# Substitutions in a nanobody against UPF0235 protein EDM80_04685

A tryptophan sits in a loop near the C-terminus of the bacterial UPF0235 protein EDM80_04685, and the nanobody (VHH) followed here was modelled with several side chains gathered around it. Every structure and outcome described was computed, and none was measured in an experiment.

Target sequence: MSRLEIKPTRDGLSLRLRVLPKGSHDRVSGPYGGALKVSVRAAPERGKATEAVVKLLAEVLGVPRKDVEVVSGLTSQDKVVVIRGRHGSAADLERVLLAECGEPVGSPWSGTLRCRG

Starting nanobody: EVQLVESGGGLVRAGGSLRLSCAASLRTSSFIINRMGWFRQDPGKEREFVAAIYWLGGSTSYPDSVKGRFTISKDNARNAVYLQMNNLKPEDTAVYYCAVKVVDREDDRAYYYWGQGTQVTVSS

Predicted complex (target, then binder):
């Protein structure tokens, strides 16, 4: 059973996020009611937290930042993003995102923070 | 389980080039490759990140010490990565290790595998 609600769109795959601003680290925190919970250090100001979220997702997925677009919730903790392209990869996308939560401390793939729960 | 087979190391003069290859054999059908890359290590030091490529998104990453000189690429059909190393310097001398992060489709856990290493020696 899928733990993340990832839906195809014309432009790519959409993903719901629950964003926690002013965290200790930029990181993926795990599933949250079909959404992906993420934490960012940036303040909740619309531009700063949104930029941090785009940067984090691009880094985790290994896609250019231009391929990550916030399409809903610019001023909300609950956002919708589209990952452009990748239409046939929804299951792989979910696996990659959730595996970031299980990343061992001190992973040689630096830049990925351990998910704490 | 995953087996990594590295090749392409050797001795080259400063300013020269080498191309490393690494192929992954995924013996467990539920694994998907998340990312592959290269690390290097001198005796007595910690392993240093050299290059990575993401399988899903295709983006690459390099530290400043090799950026502009090294290029990682992949071949999805062969589950292989290549490291083109240009303008080599004596400080690039090291054992180079291929590494892969896989994710198990069945439980969303990540697993990490390392190759045996291949020596690169750059003479002045």
């Amino acid at each position: 059973m899928s733990r993340l609600e990832i839906k195809p769109t014309r432009d790519g795959l959409s993903l719901r996020l629950r964003v926690l601003p002013k965290g200790s680290h930029d990181r993926v925190s795990g599933p949250y009611g079909g959404a992906l919970k993420v934490s960012v250090r940036a303040a909740p100001e619309r531009g700063k937290a949104t930029e941090a979220v785009v940067k984090l997702l691009a880094e985790v997925l290994g896609v250019p930042r231009k391929d990550v677009e916030v399409v809903s919730g610019l001023t909300s903790q609950d956002k919708v993003v589209v990952i452009r392209g990748r239409h046939g990869s929804a299951a792989d996308l979910e696996r990659v995102l959730l595996a970031e939560c299980g990343e061992p401390v001190g992973s040689p793939w630096s830049g990925t923070l351990r998910c704490r729960g | 389980e995953v087996q990594l087979v590295e090749s392409g190391g050797g001795l080259v003069r400063a300013g020269g080039s080498l191309r490393l290859s690494c192929a992954a054999s995924l013996r467990t059908s539920s694994f998907i490759i998340n990312r592959m890359g290269w690390f290097r290590q001198d005796p007595g030091k910690e392993r240093e990140f050299v290059a990575a490529i993401y399988w899903l998104g295709g983006s690459t990453s390099y530290p400043d010490s090799v950026k502009g000189r090294f290029t990682i690429s992949k071949d999805n059909a062969r589950n292989a990565v290549y490291l083109q190393m240009n303008n080599l310097k004596p400080e690039d001398t090291a054992v180079y290790y291929c590494a892969v992060k896989v994710v198990d489709r069945e439980d969303d856990r990540a697993y990490y595998y390392w190759g045996q290493g291949t020596q690169v020696t750059v003479s002045s």

Residues are numbered sequentially along each chain, without an antibody numbering scheme.

In the starting model, that tryptophan, target W109, lay against binder R35, F39, A52, A99, K101 and Y112. The binder's CDR3 reached along a target helix bearing R95, L98, A99 and E100, while CDR2 made backbone hydrogen bonds to target L61 and G62, where another helix ends. Each mutant was built from the running best, initially the starting design, and compared with it.

## Y54D

Binder Y54, in CDR2, hydrogen-bonded to the backbone of target E59 and rested against L61 and G62. With aspartate in its place, the modelled interaction became far weaker, and the substitution was dropped.

The mutant could not be placed reliably on the target, so its contacts are unknown. Plausibly, a short carboxylate could not cover the surface the ring had covered, and sat poorly near the acidic E59.

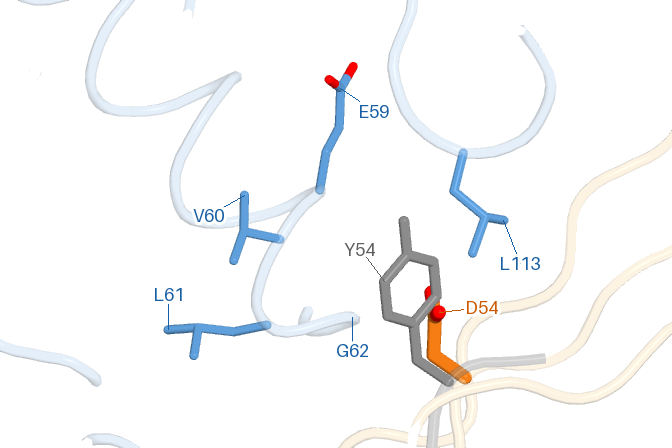
Y54D beside target E59, V60, L61 and G62, with the old side chain gray, the new one orange and target residues blue. Dashes in these pictures mark polar contacts in a single prediction; some don't hold up in repeat predictions, and the text doesn't count them.

## K101R

In CDR3, K101 formed salt bridges with target E100 and E103 and leaned on W109. Exchanging it for arginine strengthened the modelled interaction, and this mutant became the running best.

R101 kept those contacts and added a hydrogen bond to the backbone of target A99. Arginine carries the same charge as lysine but spreads its hydrogen-bond donors across a broad, flat group, which probably let it serve the glutamates and the backbone together.

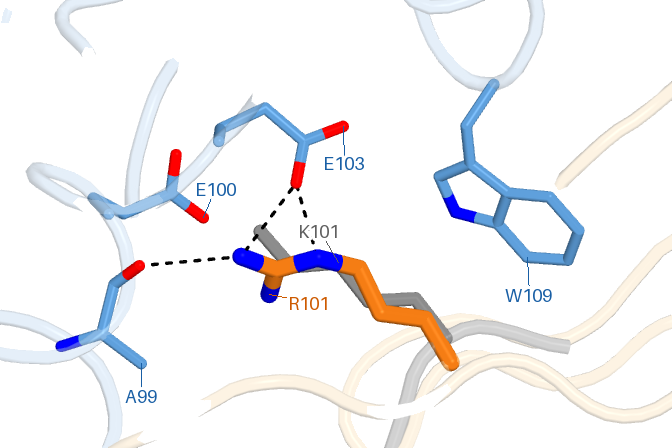
K101R with target A99, E100, E103 and W109.

## L56Y

The CDR2 residue L56 only grazed target L61, R86 and L93. Tyrosine here left the modelled interaction about as strong as before, and the running best kept its leucine.

The ring did reach much further, meeting target L61, V63, H87, G88, D92, L93 and V96. Binder Y54, however, lost its contact with L61, which may have offset the gain. A wider footprint does not by itself improve a design.

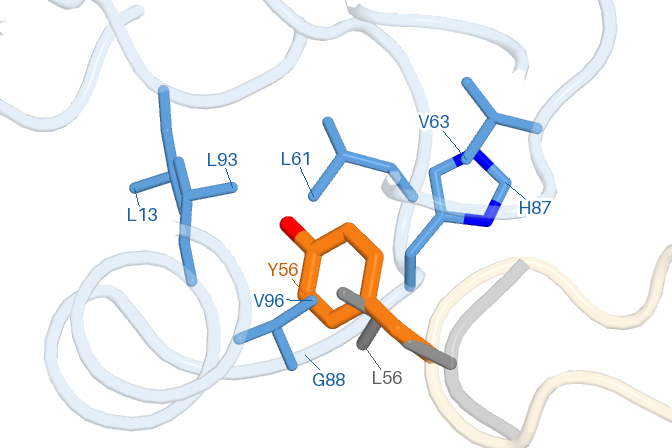
L56Y among target L61, V63, H87, G88, L93 and V96.

## V100I

Binder V100, in CDR3, made only glancing contact with target W109. The modelled interaction was essentially unchanged by isoleucine, which was not retained.

I100 was just as peripheral to the tryptophan, so its extra carbon apparently found no useful target surface.

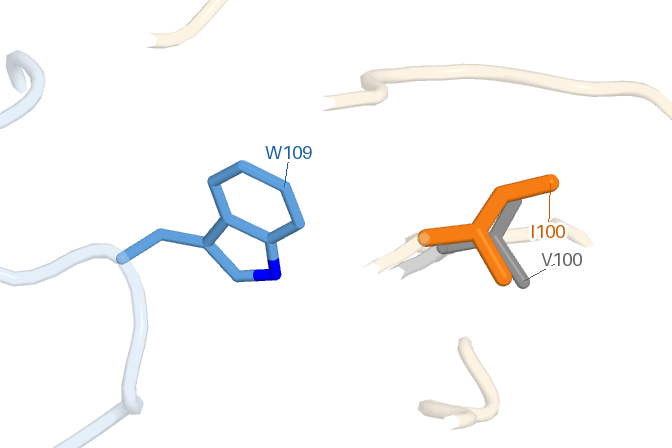
V100I near target W109.

## R105K

R105 of CDR3 formed a salt bridge with target D92 and lay against R95. Lysine made no appreciable difference to the modelled interaction, and arginine stayed.

K105 still touched R95 but no longer paired with D92. Elsewhere, binder L56 settled against target L93, and R101 lost its bond to the target A99 backbone. The even result suggests that the D92 salt bridge contributed little.

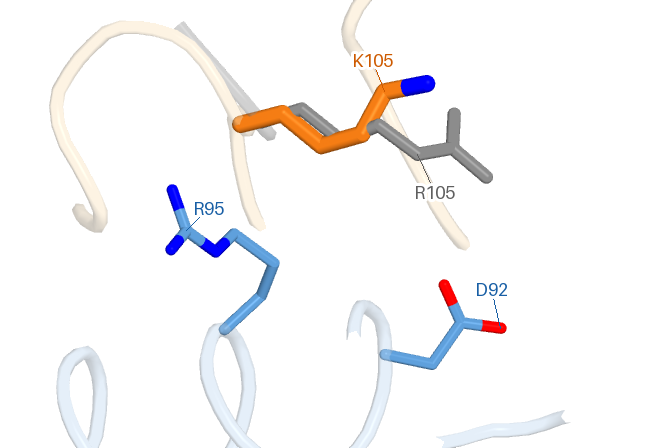
R105K with target D92 and R95.

## G57S, D108Y and Y112Q

In CDR2, G57 made a backbone hydrogen bond to target L61. In CDR3, D108 paired with target R3 and R95 and touched L98, while Y112 hydrogen-bonded to E103. Replacing all three weakened the modelled interaction greatly, and none of the changes was kept.

No trustworthy bound arrangement emerged. Serine may have disfavored a backbone shape open to glycine, or tyrosine may have crowded the target helix, but the substitutions cannot be judged separately.

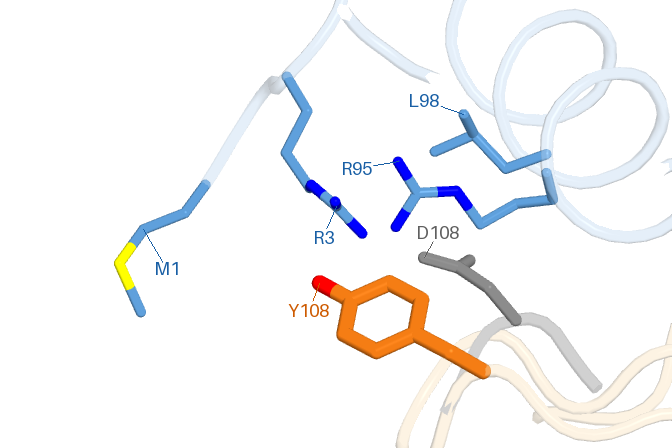
D108Y, with the mutant laid onto the earlier design's pose, near target R3, R95 and L98.

## R35N, R101K and V103L

R35, in CDR1, shared target E100 and W109 with binder R101, which also bonded to E103 and the A99 backbone. Binder V103 rested on target R95 and A99. This mutant's modelled interaction was far weaker, and it was discarded.

Its position on the target was too uncertain to read. Since lysine at 101 had supported a bound model in the starting design, the reversion alone seems an insufficient explanation. Losing R35's charge and its contact with the tryptophan is a reasonable suspect, although V103L may also have contributed.

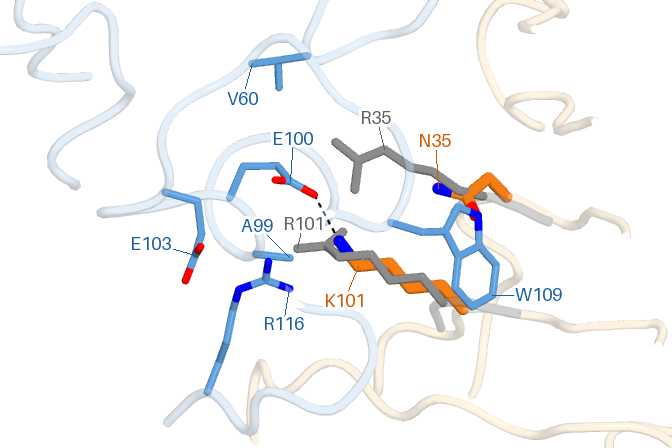
R101K and R35N with target A99, E100, E103 and W109.

## S59R, R101K and Y111R

Binder S59, in CDR2, hydrogen-bonded to the backbone of target G62. R101 engaged target A99, E100, E103 and W109, whereas Y111 of CDR3 had no lasting contact. Together these substitutions gave a weaker modelled interaction, so the running best stood.

R59 kept the main-chain bond to G62 and reached the backbone of target E59, and R111 stayed clear of the target. K101 retained E103 and W109 but lost E100 and A99, and binder Y112 lost its bond to E103. These losses fit the earlier preference for arginine at 101, without proving the reversion responsible.

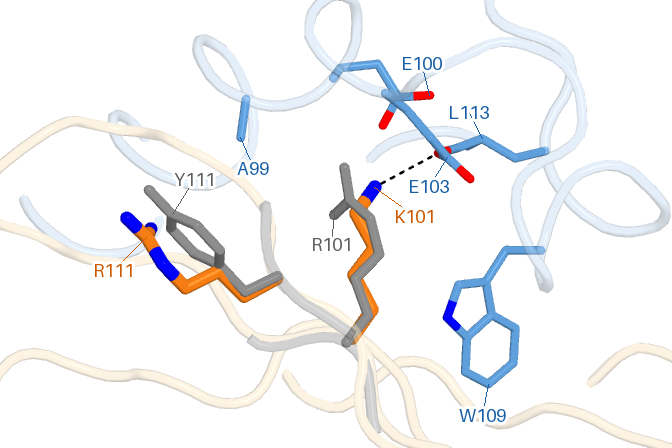
R101K and Y111R with target A99, E100, E103 and W109.

## Y54S, A110G and Y112L

Binder Y54 lay over target E59, L61 and G62, A110 in CDR3 brushed target A99, and Y112 bonded to E103. The modelled interaction weakened sharply when all three were replaced, and the mutant was set aside.

S54 bonded to the L61 backbone and touched G62, while G110 remained marginal. L112 lay against W109, but both its position and R101 lost their links to E103. Given the Y54D result, removal of the ring at 54 is a likely contributor.

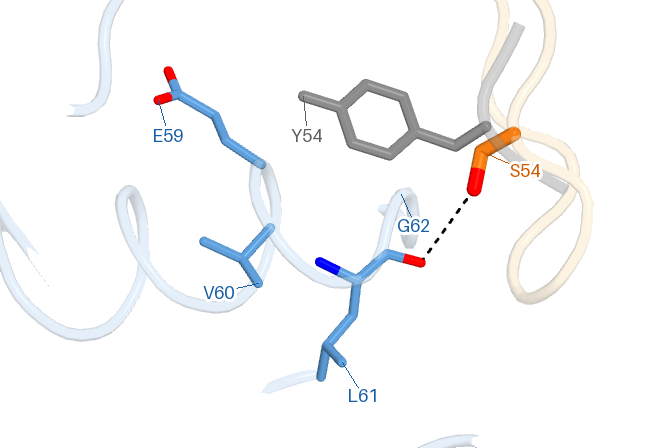
Y54S with target E59, V60, L61 and G62.

## D108S

Binder D108 formed salt bridges with target R3 and R95 and lay against R95 and L98. With serine there, the modelled interaction grew stronger, and D108S joined K101R in the running best.

S108 gave up the salt bridges, kept L98 and gained a main-chain hydrogen bond to target A99. Exposed ion pairs often yield little once the cost of shedding water is paid, and the small, neutral residue may have let the loop sit more favorably against the helix.

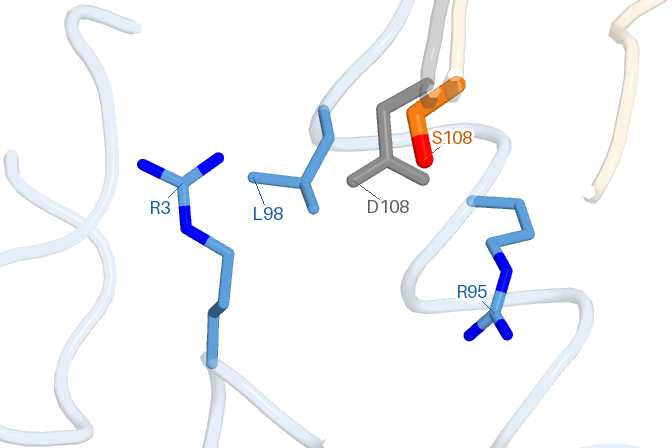
D108S with target R3, R95 and L98.

## L56Y, V103I and D107N

At this stage binder L56 touched target L61 and R86, V103 touched R95 and A99, and D107 in CDR3 had no persistent partner. The combination strengthened the modelled interaction, and all three substitutions were carried forward.

The nanobody shifted on the target. Y56 again spread across L61, V63, H87, G88, D92, L93 and V96, I103 added target V96 to its contacts, and N107 stayed out of the interface. Binder I32 and R105 lost D92, and Y54 lost L61. Y56 and I103 may have covered the nonpolar surface around V96 jointly, but L56Y alone had been neutral in an earlier background, and no single substitution can take the credit.

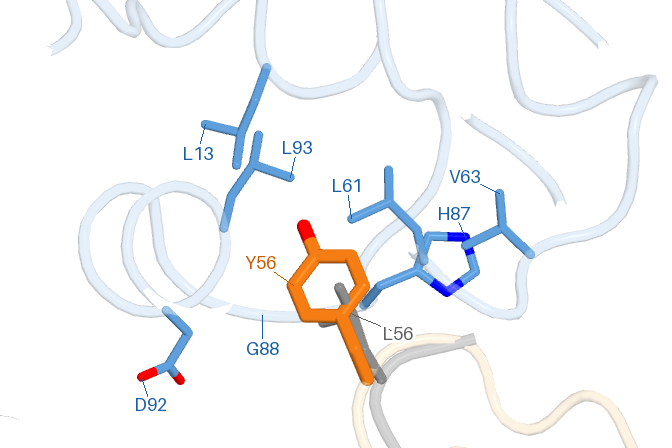
L56Y among target L61, V63, H87, G88, D92 and L93.

## Y54Q, S59N and Y112L

Binder Y54 now touched only target G62, to whose backbone S59 was bonded. Y112 bonded to target E103 and rested on W109. A far weaker modelled interaction followed these substitutions, and the running best was unchanged.

Q54 touched G62 and bonded to the E59 backbone, N59 kept the main-chain bond to G62, and L112 kept W109 while losing E103. Such modest differences do not readily explain so large a decline, although once again a mutant lacking the ring at 54 fared badly.

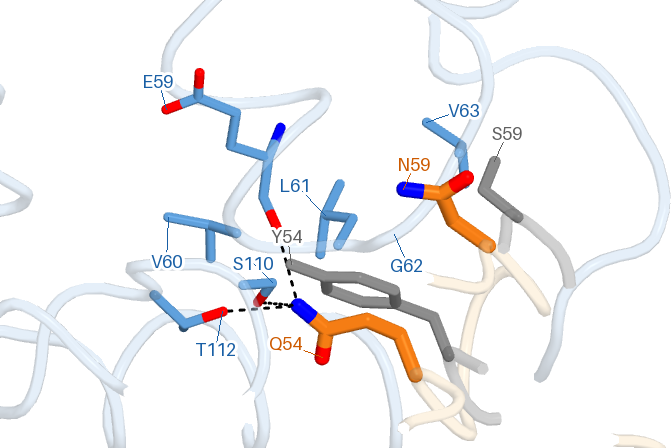
Y54Q and S59N with target E59, V60, L61, G62 and V63.

## S30D, S59N and Y112L

S30, in CDR1, had no regular contact with the target. Binder S59 was bonded to target G62, and Y112 met E103 and W109. Here the modelled interaction became stronger, and the mutant took over as the running best.

The binding geometry shifted again. N59 kept G62 and added a hydrogen bond to the backbone of target V63, L112 lay against W109, and D30 made no contact. Binder R35 and R105 gained bonds with target P108 and R95, respectively, and I32 regained D92.

The preceding mutant also carried S59N and Y112L, so the contrast points to Y54Q as its likely liability. That remains an inference, because S30D also distinguished the two.

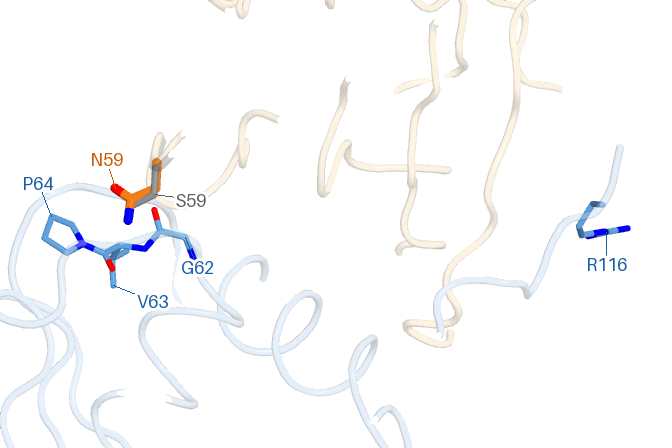
S59N with target G62, V63 and P64.

## Y56M, G57A and Y111N

Binder Y56 covered the patch between target L61, H87 and V96, G57 bonded to the L61 backbone, and Y111 now touched target R116. The modelled interaction was much weaker in this mutant, which was not pursued.

M56 touched only H87, A57 lost the backbone bond, and N111 left R116. Binder G58 and N59 also lost their hydrogen bonds to target G62 and V63. Losing the ring, adding a methyl group at 57, or both may have dislodged CDR2.

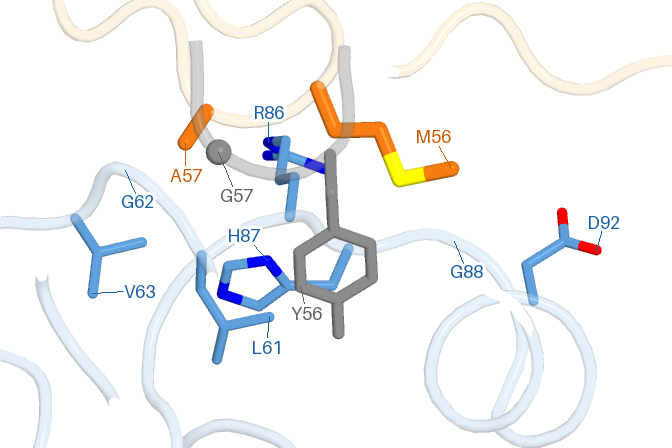
Y56M and G57A with target L61, G62, V63, H87 and D92.

## Y56N, S61Y and V100I

Binder Y56 held its broad patch, S61 in CDR2 had no stable contact, and V100 skimmed target W109. Changing them together made the modelled interaction far weaker, and the running best was retained.

N56 contacted only target H87, bonding to its backbone, while Y61 and I100 scarcely reached target E59 and W109, respectively. G57 and G58 lost their backbone bonds even though neither had been replaced. As V100I had been neutral earlier, the likeliest reading is that Y56 had come to brace CDR2, though S61Y cannot be excluded.

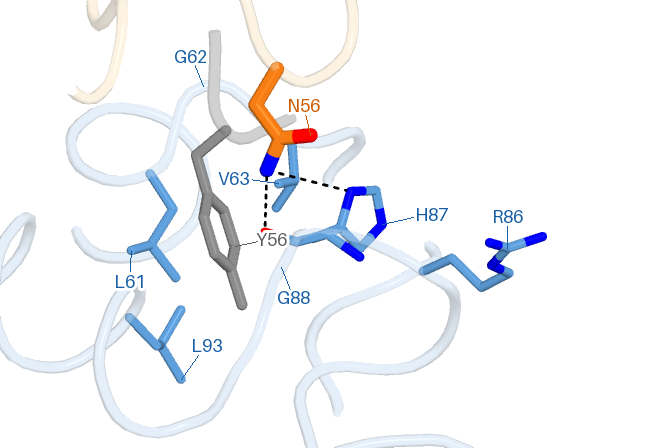
Y56N with target L61, V63, H87, G88 and L93.

## The design overall

The best design carried S30D, L56Y, S59N, K101R, V103I, D107N, D108S and Y112L. Its interface was predicted with confidence, and its modelled interaction was far stronger than that of the starting nanobody.

Final nanobody: EVQLVESGGGLVRAGGSLRLSCAASLRTSDFIINRMGWFRQDPGKEREFVAAIYWYGGNTSYPDSVKGRFTISKDNARNAVYLQMNNLKPEDTAVYYCAVRVIDRENSRAYLYWGQGTQVTVSS

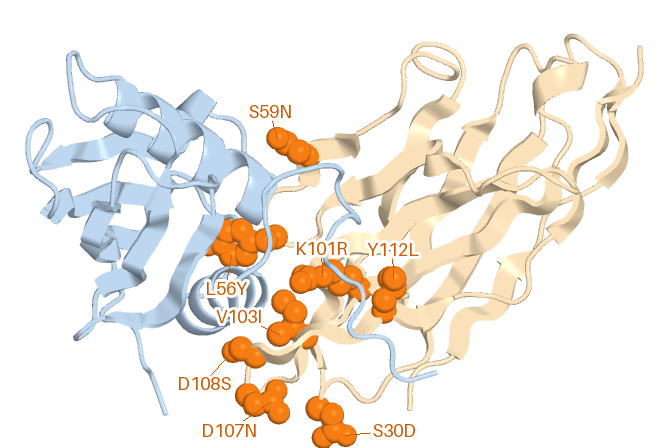
The final complex, with the target pale blue, the binder pale orange and side chains that differ from the start shown as orange spheres.

## What the target asks of a binder

Around target W109, the predictions favor a largely nonpolar cradle, provided here by binder F39, F49, A52, A99 and L112. Beside it they favor positive charge facing target E100, from R35 and R101, with arginine preferred to lysine at 101.

Along the target helix from R95 to A99, they favor a branched nonpolar residue at binder position 103 and a small, neutral one at 108. The salt bridges to target R3, D92 and R95 appeared dispensable.

At target L61, G62 and V63, they favor close backbone pairing through binder G57, G58 and N59, supported by tyrosines at 54 and 56. The substitutions to avoid are chiefly smaller polar residues at 54 and, in the final arrangement, loss of the ring at 56. Mutants that replaced G57 or R35 also fared far worse in the models, though those positions were only ever changed alongside others.